# Nanobody variants against a Legionella anti-anti-sigma-B factor

A glutamate at the end of a helix, hydrogen-bonded to the backbone of three consecutive binder residues, marks this site on the putative anti-sigma-B factor antagonist (anti-anti-sigma-B factor) of Legionella. The binder is a 115-residue nanobody.

Target sequence: MTTIKFKPETNLTFKTVVTVRNQLYQAMAESPAEKFCLDLSAVNHCDSAGLALIIEARKLCKQKNKIFDVVGISPETQSLAEFCGVKSLLQFA

Starting nanobody: QLQLVESGGGLVQAGGSMRLSCAASRNIENMGVGWHRQAPGKQRELVAKIGIYAEVYADSVKGRFTISRDNTKNTVYLQMNSLKVEDTAVYYCAALDRSRGKEYWGQGTQVTVSS

Predicted complex (target, then binder):
Amino acid sequence: MTTIKFKPETNLTFKTVVTVRNQLYQAMAESPAEKFCLDLSAVNHCDSAGLALIIEARKLCKQKNKIFDVVGISPETQSLAEFCGVKSLLQFA
Amino acid sequence: QLQLVESGGGLVQAGGSMRLSCAASRNIENMGVGWHRQAPGKQRELVAKIGIYAEVYADSVKGRFTISRDNTKNTVYLQMNSLKVEDTAVYYCAALDRSRGKEYWGQGTQVTVSS
Repeated sequence: MTTIKFKPETNLTFKTVVTVRNQLYQAMAESPAEKFCLDLSAVNHCDSAGLALIIEARKLCKQKNKIFDVVGISPETQSLAEFCGVKSLLQFA
Repeated sequence: QLQLVESGGGLVQAGGSMRLSCAASRNIENMGVGWHRQAPGKQRELVAKIGIYAEVYADSVKGRFTISRDNTKNTVYLQMNSLKVEDTAVYYCAALDRSRGKEYWGQGTQVTVSS
């Protein structure tokens, strides 16, 4: 069993989300793996567009029968997820 | 034509660390490059791969092994920490040229982890 790890090195905001989305789709295509790990430990700022990208990644993994994992969520991003009512979607078993 | 030469293998005690290097004969910046291993009597398996946007790890090595790339030296590294006896294998460097659909393989380097 293998894991793709994608670690964006930019903010996840309205200004960057299109670029990061393209990189995420290409990262997922680089290898057939059973798990996809989104590593946010290098992400300094995340707004509601960034949260939408995280949710899109989760949905895409479900459609492709991949286990989705997200790590490195900052306290700031976690607070935004709570405010937006999507905290449960970002916490996985 | 691309040549891959592995180095850094050898004997190490369990719990120890080792770093493998894969030197390429030309620029590999836009290729997927990785490490496979084959233990005696077993199938060759992917250990780790570094692409343009992503790294891939076998679950058996995730958290212990780290792949990295230095494009100025055309070299890919595998840092192996917390080594276990089951990590004993011949480790092969492999590169995929996506534009040509061609794979290149090194000759392999033996890694032996003793208890």

The structures and binding effects described here, however plausible, are computed rather than measured. Numbering is sequential along each chain and follows no antibody scheme.

The glutamate is target Glu30, and its partners are Ile52, Tyr53 and Ala54 in the binder's CDR2. Tyr53 also rests against target Phe6, Gln23, Gln26 and Ala27. Binder Glu55, Tyr57 and Asp59 run alongside the target's N-terminal segment, pairing backbone to backbone with Lys5, Thr3 and Met1, respectively. Each trial mutates the best design so far, called the incumbent, and is compared with it.

## Trial 1. K49S

Binder Lys49, in CDR2, only grazes target Glu30 and Ser31. In essence, K49S moves predicted binding neither up nor down, and the starting design remains the incumbent. Ser49 makes no lasting contact with the target. The lysine seems to contribute little in this design, so shortening it and removing its charge costs little.

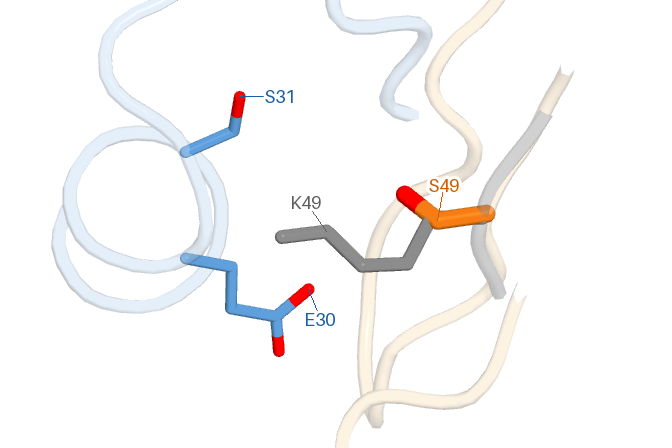
K49S near target Glu30 and Ser31, with the old side chain in gray, the new one in orange and target residues in blue. Throughout, dashed lines are the polar contacts of just the one model drawn; the text follows the consensus of the predictions, so the two can differ.

## Trial 2. V56L

Binder Val56, in CDR2, lies against target Ile4. Applied to this binder, V56L yields a far looser predicted complex and is discarded. The variant cannot be placed reliably on the target, so its contacts are unknown. Leucine is also hydrophobic but branches farther from the backbone, which suggests a problem of shape.

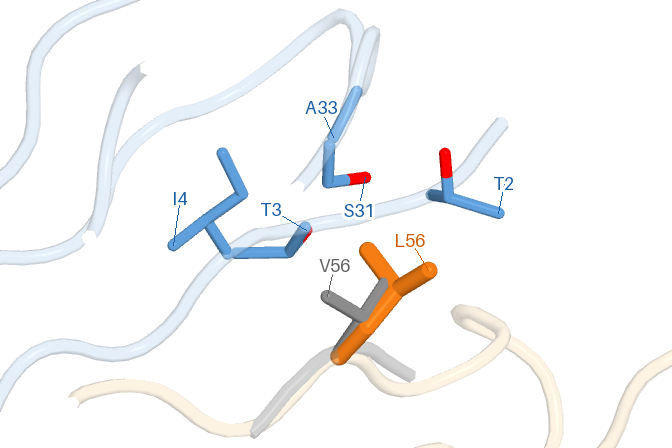
V56L with target Thr2, Thr3, Ile4, Ser31 and Ala33.

## Trial 3. E55I

Binder Glu55, in CDR2, shares a backbone hydrogen bond with target Lys5. E55I appears detrimental to predicted binding, and glutamate stays. No dependable pose emerges. Isoleucine could in principle make the same backbone bond, so the loss may lie with the side chain, perhaps in a general attraction between glutamate and the nearby lysine.

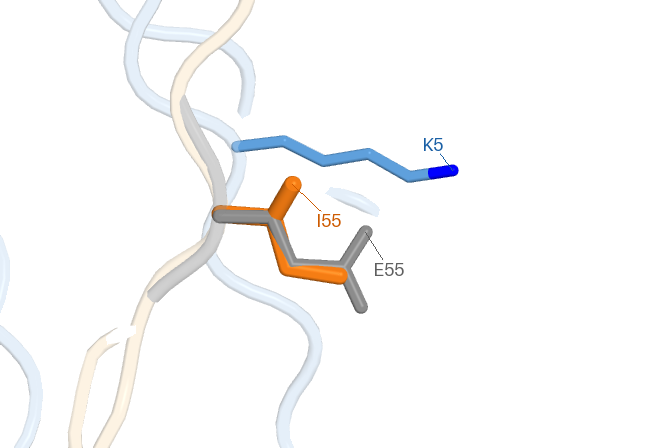
E55I beside target Lys5.

## Trial 4. Y57Q

The backbone of binder Tyr57, in CDR2, pairs with that of target Thr3. With Y57Q in place, the binder is predicted to outperform the incumbent, and the mutation is carried forward.

Gln57 keeps the same pairing, and the new contacts arise elsewhere. Binder Lys49 now hydrogen-bonds to the backbone of target Glu30, and binder Val56 reaches target Ser31. Replacing the bulky ring with a flexible side chain may let CDR2 settle closer to the end of the helix.

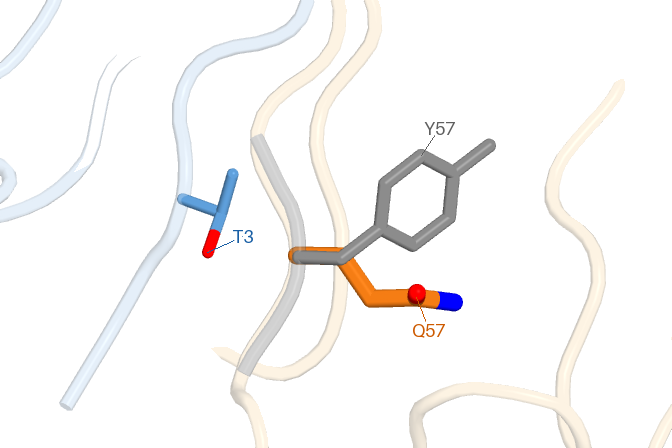
Y57Q beside target Thr3.

## Trial 5. L96E

Binder Leu96 sits in CDR3 and has no persistent contact with the target. For L96E, the predicted outcome is a gain of affinity, and the mutation joins Y57Q in the incumbent.

Glu96 does not engage the target either. Elsewhere, binder Lys49 gains a salt bridge to target Glu30, while binder Ala54 loses its backbone hydrogen bond to that residue. The benefit is presumably indirect, and the contacts do not show how it arises.

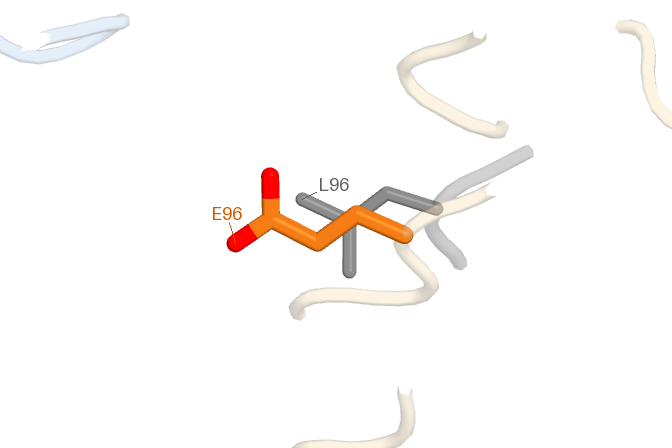
L96E, with no target residue close enough to be drawn.

## Trial 6. V56N

Binder Val56 now touches both Ile4 and Ser31 of the target. According to the prediction, the V56N variant binds far worse than the incumbent, and it is dropped.

Asn56 contacts Ser31 and hydrogen-bonds to it but leaves Ile4, and the salt bridge from binder Lys49 disappears. Binder Tyr53 adds a hydrogen bond to target Gln26 and contact with Glu30, and binder Ala54 meets target Phe6. These additions apparently cannot make up for the lost nonpolar contact with Ile4.

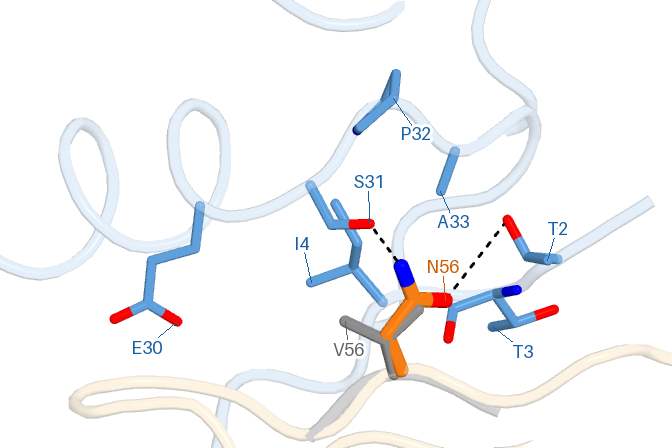
V56N among target residues including Ile4, Glu30 and Ser31.

## Trial 7. G51H

Binder Gly51, in CDR2, makes only glancing contact with target Glu30. G51H pushes predicted binding downward, so glycine is retained. His51 lies against Glu30 and hydrogen-bonds to it, but binder Tyr53 loses contact with target Ala27. A side chain here may crowd or reshape the loop, at a cost greater than the new bond repays.

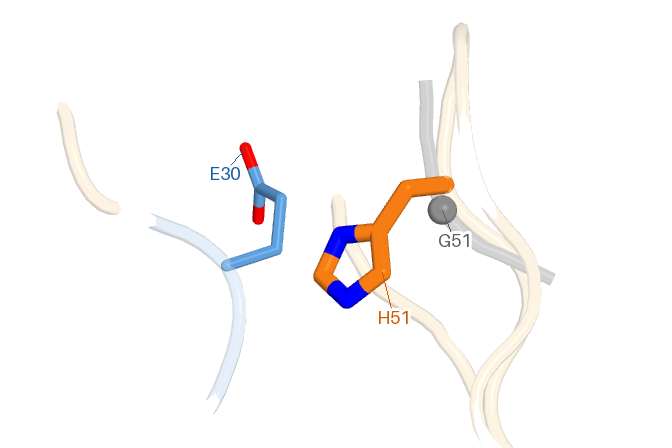
G51H beside target Glu30.

## Trial 8. A58Y

Binder Ala58, at the end of CDR2, brushes target Met1 and Thr2. A58Y yields what is expected to be a much looser binder and is not kept.

Tyr58 leans on Thr2, binder Ala54 reaches target Phe6, and binder Asp59 gains a hydrogen bond to the Met1 backbone while losing one to target Thr3. The binder also loses the Lys49 salt bridge and the contact of Val56 with target Ser31. Accommodating the large ring plausibly shifts the whole paired segment.

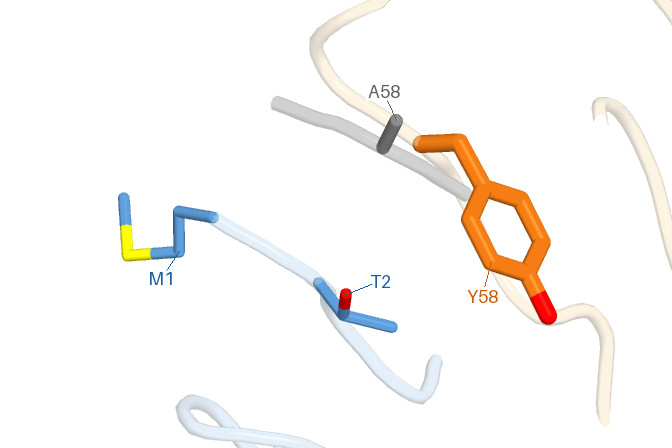
A58Y with target Met1 and Thr2.

## Trial 9. V56H

Histidine replaces binder Val56, which rests against target Ile4 and Ser31. V56H appears strongly detrimental to computed binding, and the incumbent stands.

His56 keeps both contacts and adds packing and a hydrogen bond with target Glu30. Binder Tyr53 also presses on Glu30, while binder Lys49 loses its salt bridge. Despite the added contacts, a flat, polar ring probably fits this space less well than a compact aliphatic group.

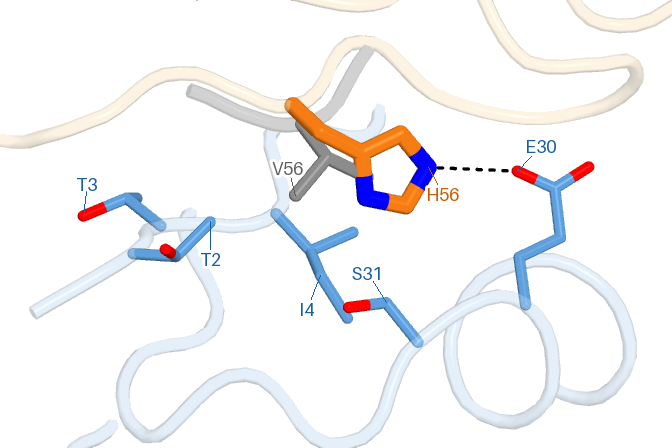
V56H with target Thr2, Thr3, Ile4, Glu30 and Ser31.

## Trial 10. V56L

Leucine is tried again, now in the binder carrying Y57Q and L96E, where Val56 contacts target Ile4 and Ser31. With V56L in place, the binder is predicted to fall far short of the incumbent, and valine stays.

Leu56 touches the same two residues, and binder Ala54 regains its backbone bond to target Glu30. Binder Lys49, however, loses both its salt bridge and its hydrogen bond to Glu30. Like asparagine and histidine, leucine lacks valine's branch at the β-carbon, a feature that favors an extended backbone and may support pairing with the target strand.

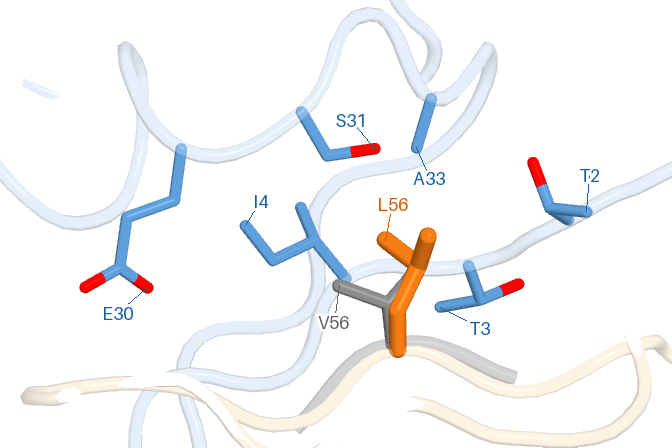
V56L among target residues including Ile4, Glu30 and Ser31.

## Trial 11. K49I

Binder Lys49 holds target Glu30 through a salt bridge and a hydrogen bond to its backbone. For K49I, the predicted outcome is a large loss of affinity, and the mutation is rejected.

The variant has no trustworthy pose, but an isoleucine side chain can make neither interaction. The contrast with the neutral K49S may arise because the lysine is scarcely engaged in the starting design, or because isoleucine is more disruptive here than serine.

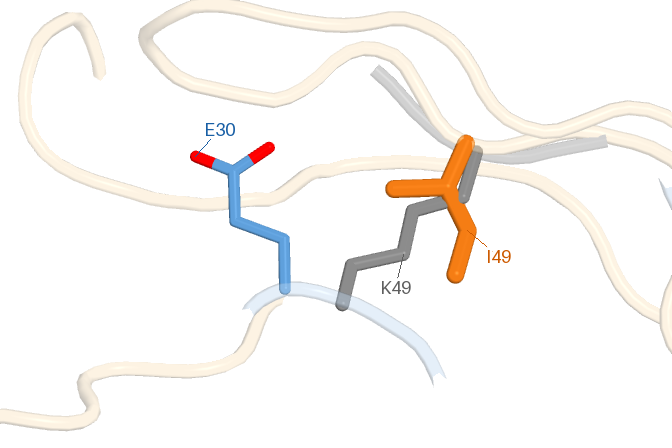
K49I beside target Glu30.

## Trial 12. V56I

Isoleucine adds one carbon to binder Val56, next to target Ile4 and Ser31. According to the prediction, the V56I variant binds better than the incumbent and replaces it, retaining Y57Q and L96E.

Ile56 keeps both contacts, and binder Ala54 recovers its backbone bond to target Glu30. Alone among the replacements tried here, isoleucine is both hydrophobic and β-branched, so it likely fills more space while preserving the strand geometry. The salt bridge from binder Lys49 is lost here too, so its loss alone is unlikely to explain the earlier setbacks at position 56.

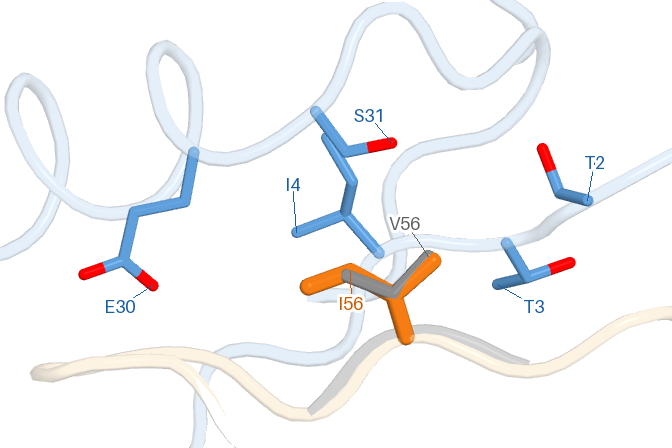
V56I with target Thr2, Thr3, Ile4, Glu30 and Ser31.

## Trial 13. Q57H

Binder Gln57 meets target Thr3 backbone to backbone. Q57H leaves predicted binding essentially where it is, and glutamine is kept. His57 makes the same hydrogen bond, with no change elsewhere. Because this contact uses the main chain, the position can probably accept several side chains.

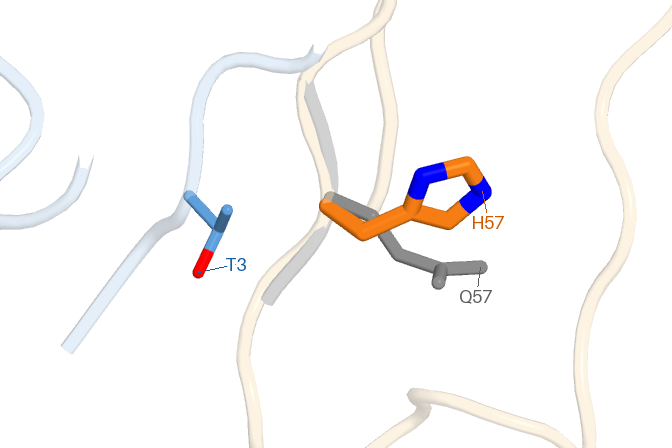
Q57H beside target Thr3.

## Trial 14. E55A

Alanine truncates binder Glu55, whose backbone pairs with target Lys5. Applied to the incumbent, E55A yields a far weaker binder in the prediction and is set aside. Its placement on the target is uncertain. Both a larger and a smaller nonpolar replacement fare poorly, which points to a role for glutamate's charge or polarity, although no salt bridge to Lys5 is seen.

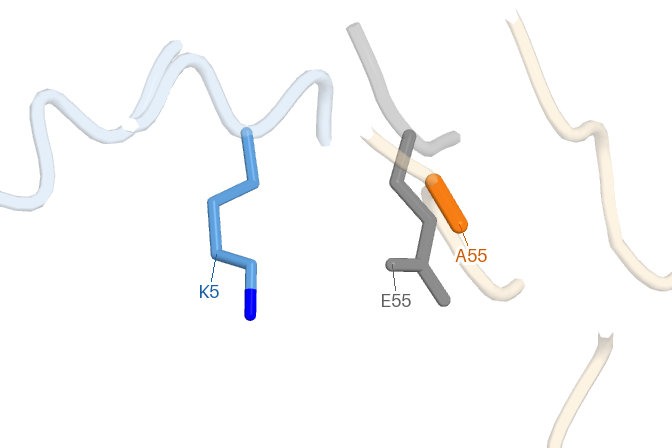
E55A near target Lys5, with the variant laid onto the earlier design's pose.

## Trial 15. Q57T

Threonine replaces binder Gln57, the backbone partner of target Thr3. Q57T appears inconsequential for modelled binding, and the incumbent is unchanged. Thr57 preserves the pairing, and binder Ala54 gains contact with target Glu30. Glutamine, histidine and threonine perform alike, so the benefit of Y57Q may owe more to removing tyrosine than to introducing glutamine.

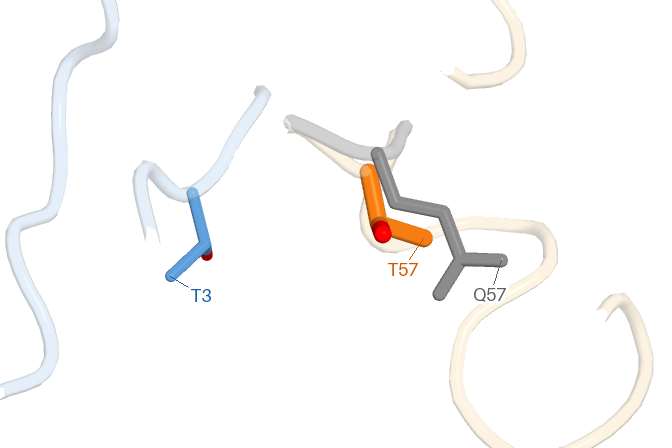
Q57T beside target Thr3.

## Trial 16. G51N

Binder Gly51 lies just within reach of target Glu30. With G51N in place, the binder is predicted to underperform the incumbent by a wide margin, and glycine stays. There is no reliable pose to inspect. Together with G51H, the result suggests that the loop needs either glycine's small size or its backbone freedom.

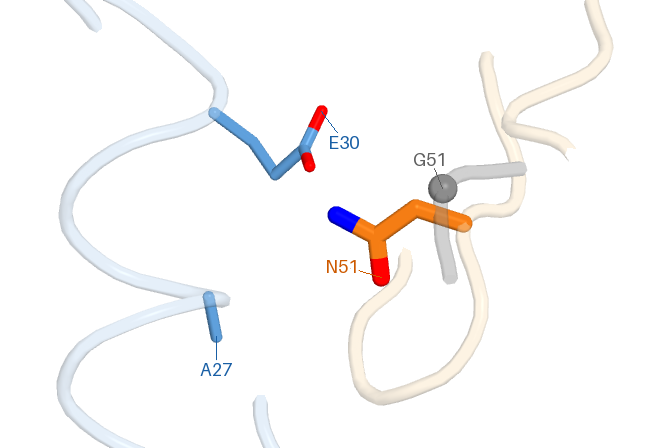
G51N with target Ala27 and Glu30.

## Trial 17. I52P

Binder Ile52, in CDR2, hydrogen-bonds through its backbone to target Glu30. The predicted outcome of I52P is a steep loss of affinity, and it is not adopted.

Pro52 hardly reaches Glu30. Binder Ala54 also loses its bond to that residue and Tyr53 leaves target Ala27, although binder Ile56 gains contact with Glu30. Proline has no amide hydrogen to donate and restricts the backbone, so it probably disrupts the loop's hold on the glutamate.

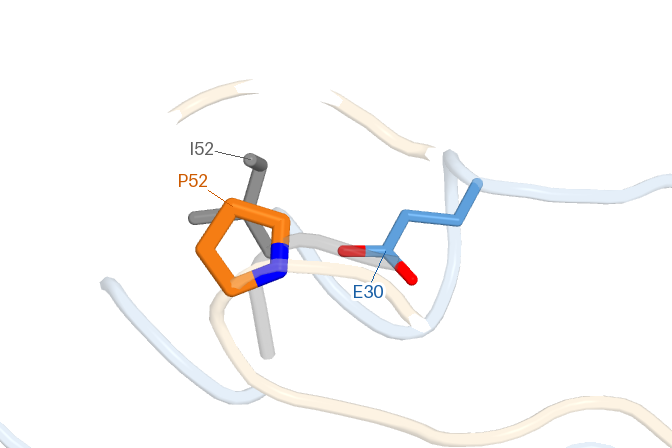
I52P beside target Glu30.

## Trial 18. S99E

Binder Ser99, in CDR3, has no stable contact with the target. According to the prediction, the S99E variant binds about as well as the incumbent, which is retained. Glu99 likewise finds no partner. Added negative charge in CDR3 therefore seems to bring no general benefit, despite the result for L96E.

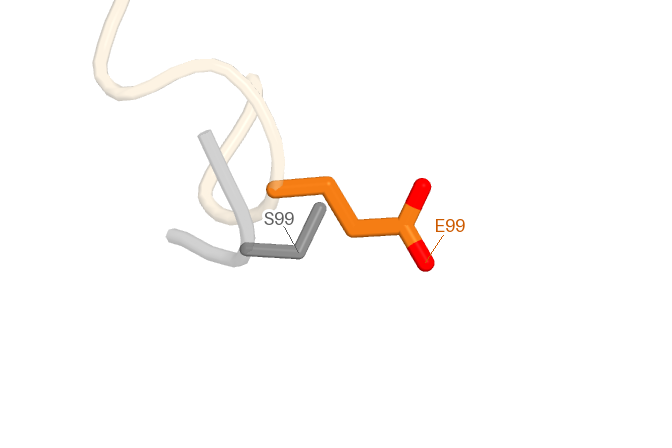
S99E, with no target residue near enough to be shown.

## The best design and what the target wants

The best design carries V56I, Y57Q and L96E. It is predicted to bind far better than the starting nanobody, and its interface is modelled with confidence.

Final sequence: QLQLVESGGGLVQAGGSMRLSCAASRNIENMGVGWHRQAPGKQRELVAKIGIYAEIQADSVKGRFTISRDNTKNTVYLQMNSLKVEDTAVYYCAAEDRSRGKEYWGQGTQVTVSS

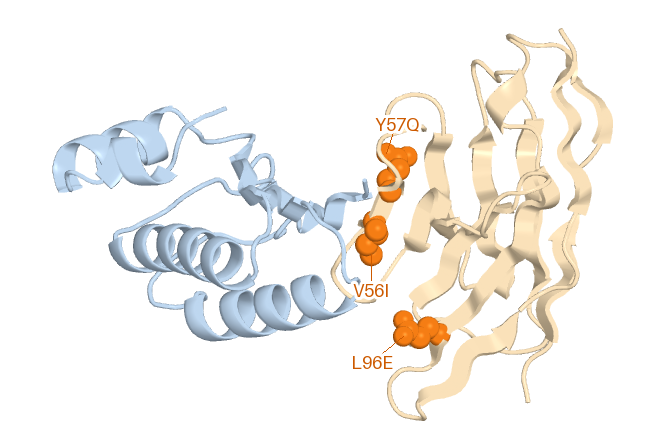
The whole final complex, with the target in pale blue, the binder in pale orange and the side chains that differ from the start as orange spheres.

The predictions favor a binder that pairs with the target's N-terminal strand while cradling target Glu30. Binder positions 55, 57 and 59 supply the backbone pairing. Glutamate is preferred over nonpolar residues at 55, whereas 57 accepts glutamine, histidine or threonine in preference to tyrosine. Between them, position 56 faces target Ile4 and Ser31 and favors a hydrophobic, β-branched side chain, with isoleucine ahead of valine. Leucine, asparagine and histidine are best avoided there, as is tyrosine in place of the small Ala58.

Around target Glu30, the predictions favor glycine at binder position 51 and backbone groups free to hydrogen-bond at 52 to 54, which argues against proline. Binder Lys49 is worth keeping once it reaches the Glu30 backbone. Binder Tyr53 covers target Phe6 and the helix face, and Asp59 contacts target Met1 and Thr3, though neither is tested by mutation. Binder Glu96 is favored for reasons the contacts leave open. Throughout, an extra side-chain hydrogen bond appears to count for less in predicted binding than preserving the shape of CDR2.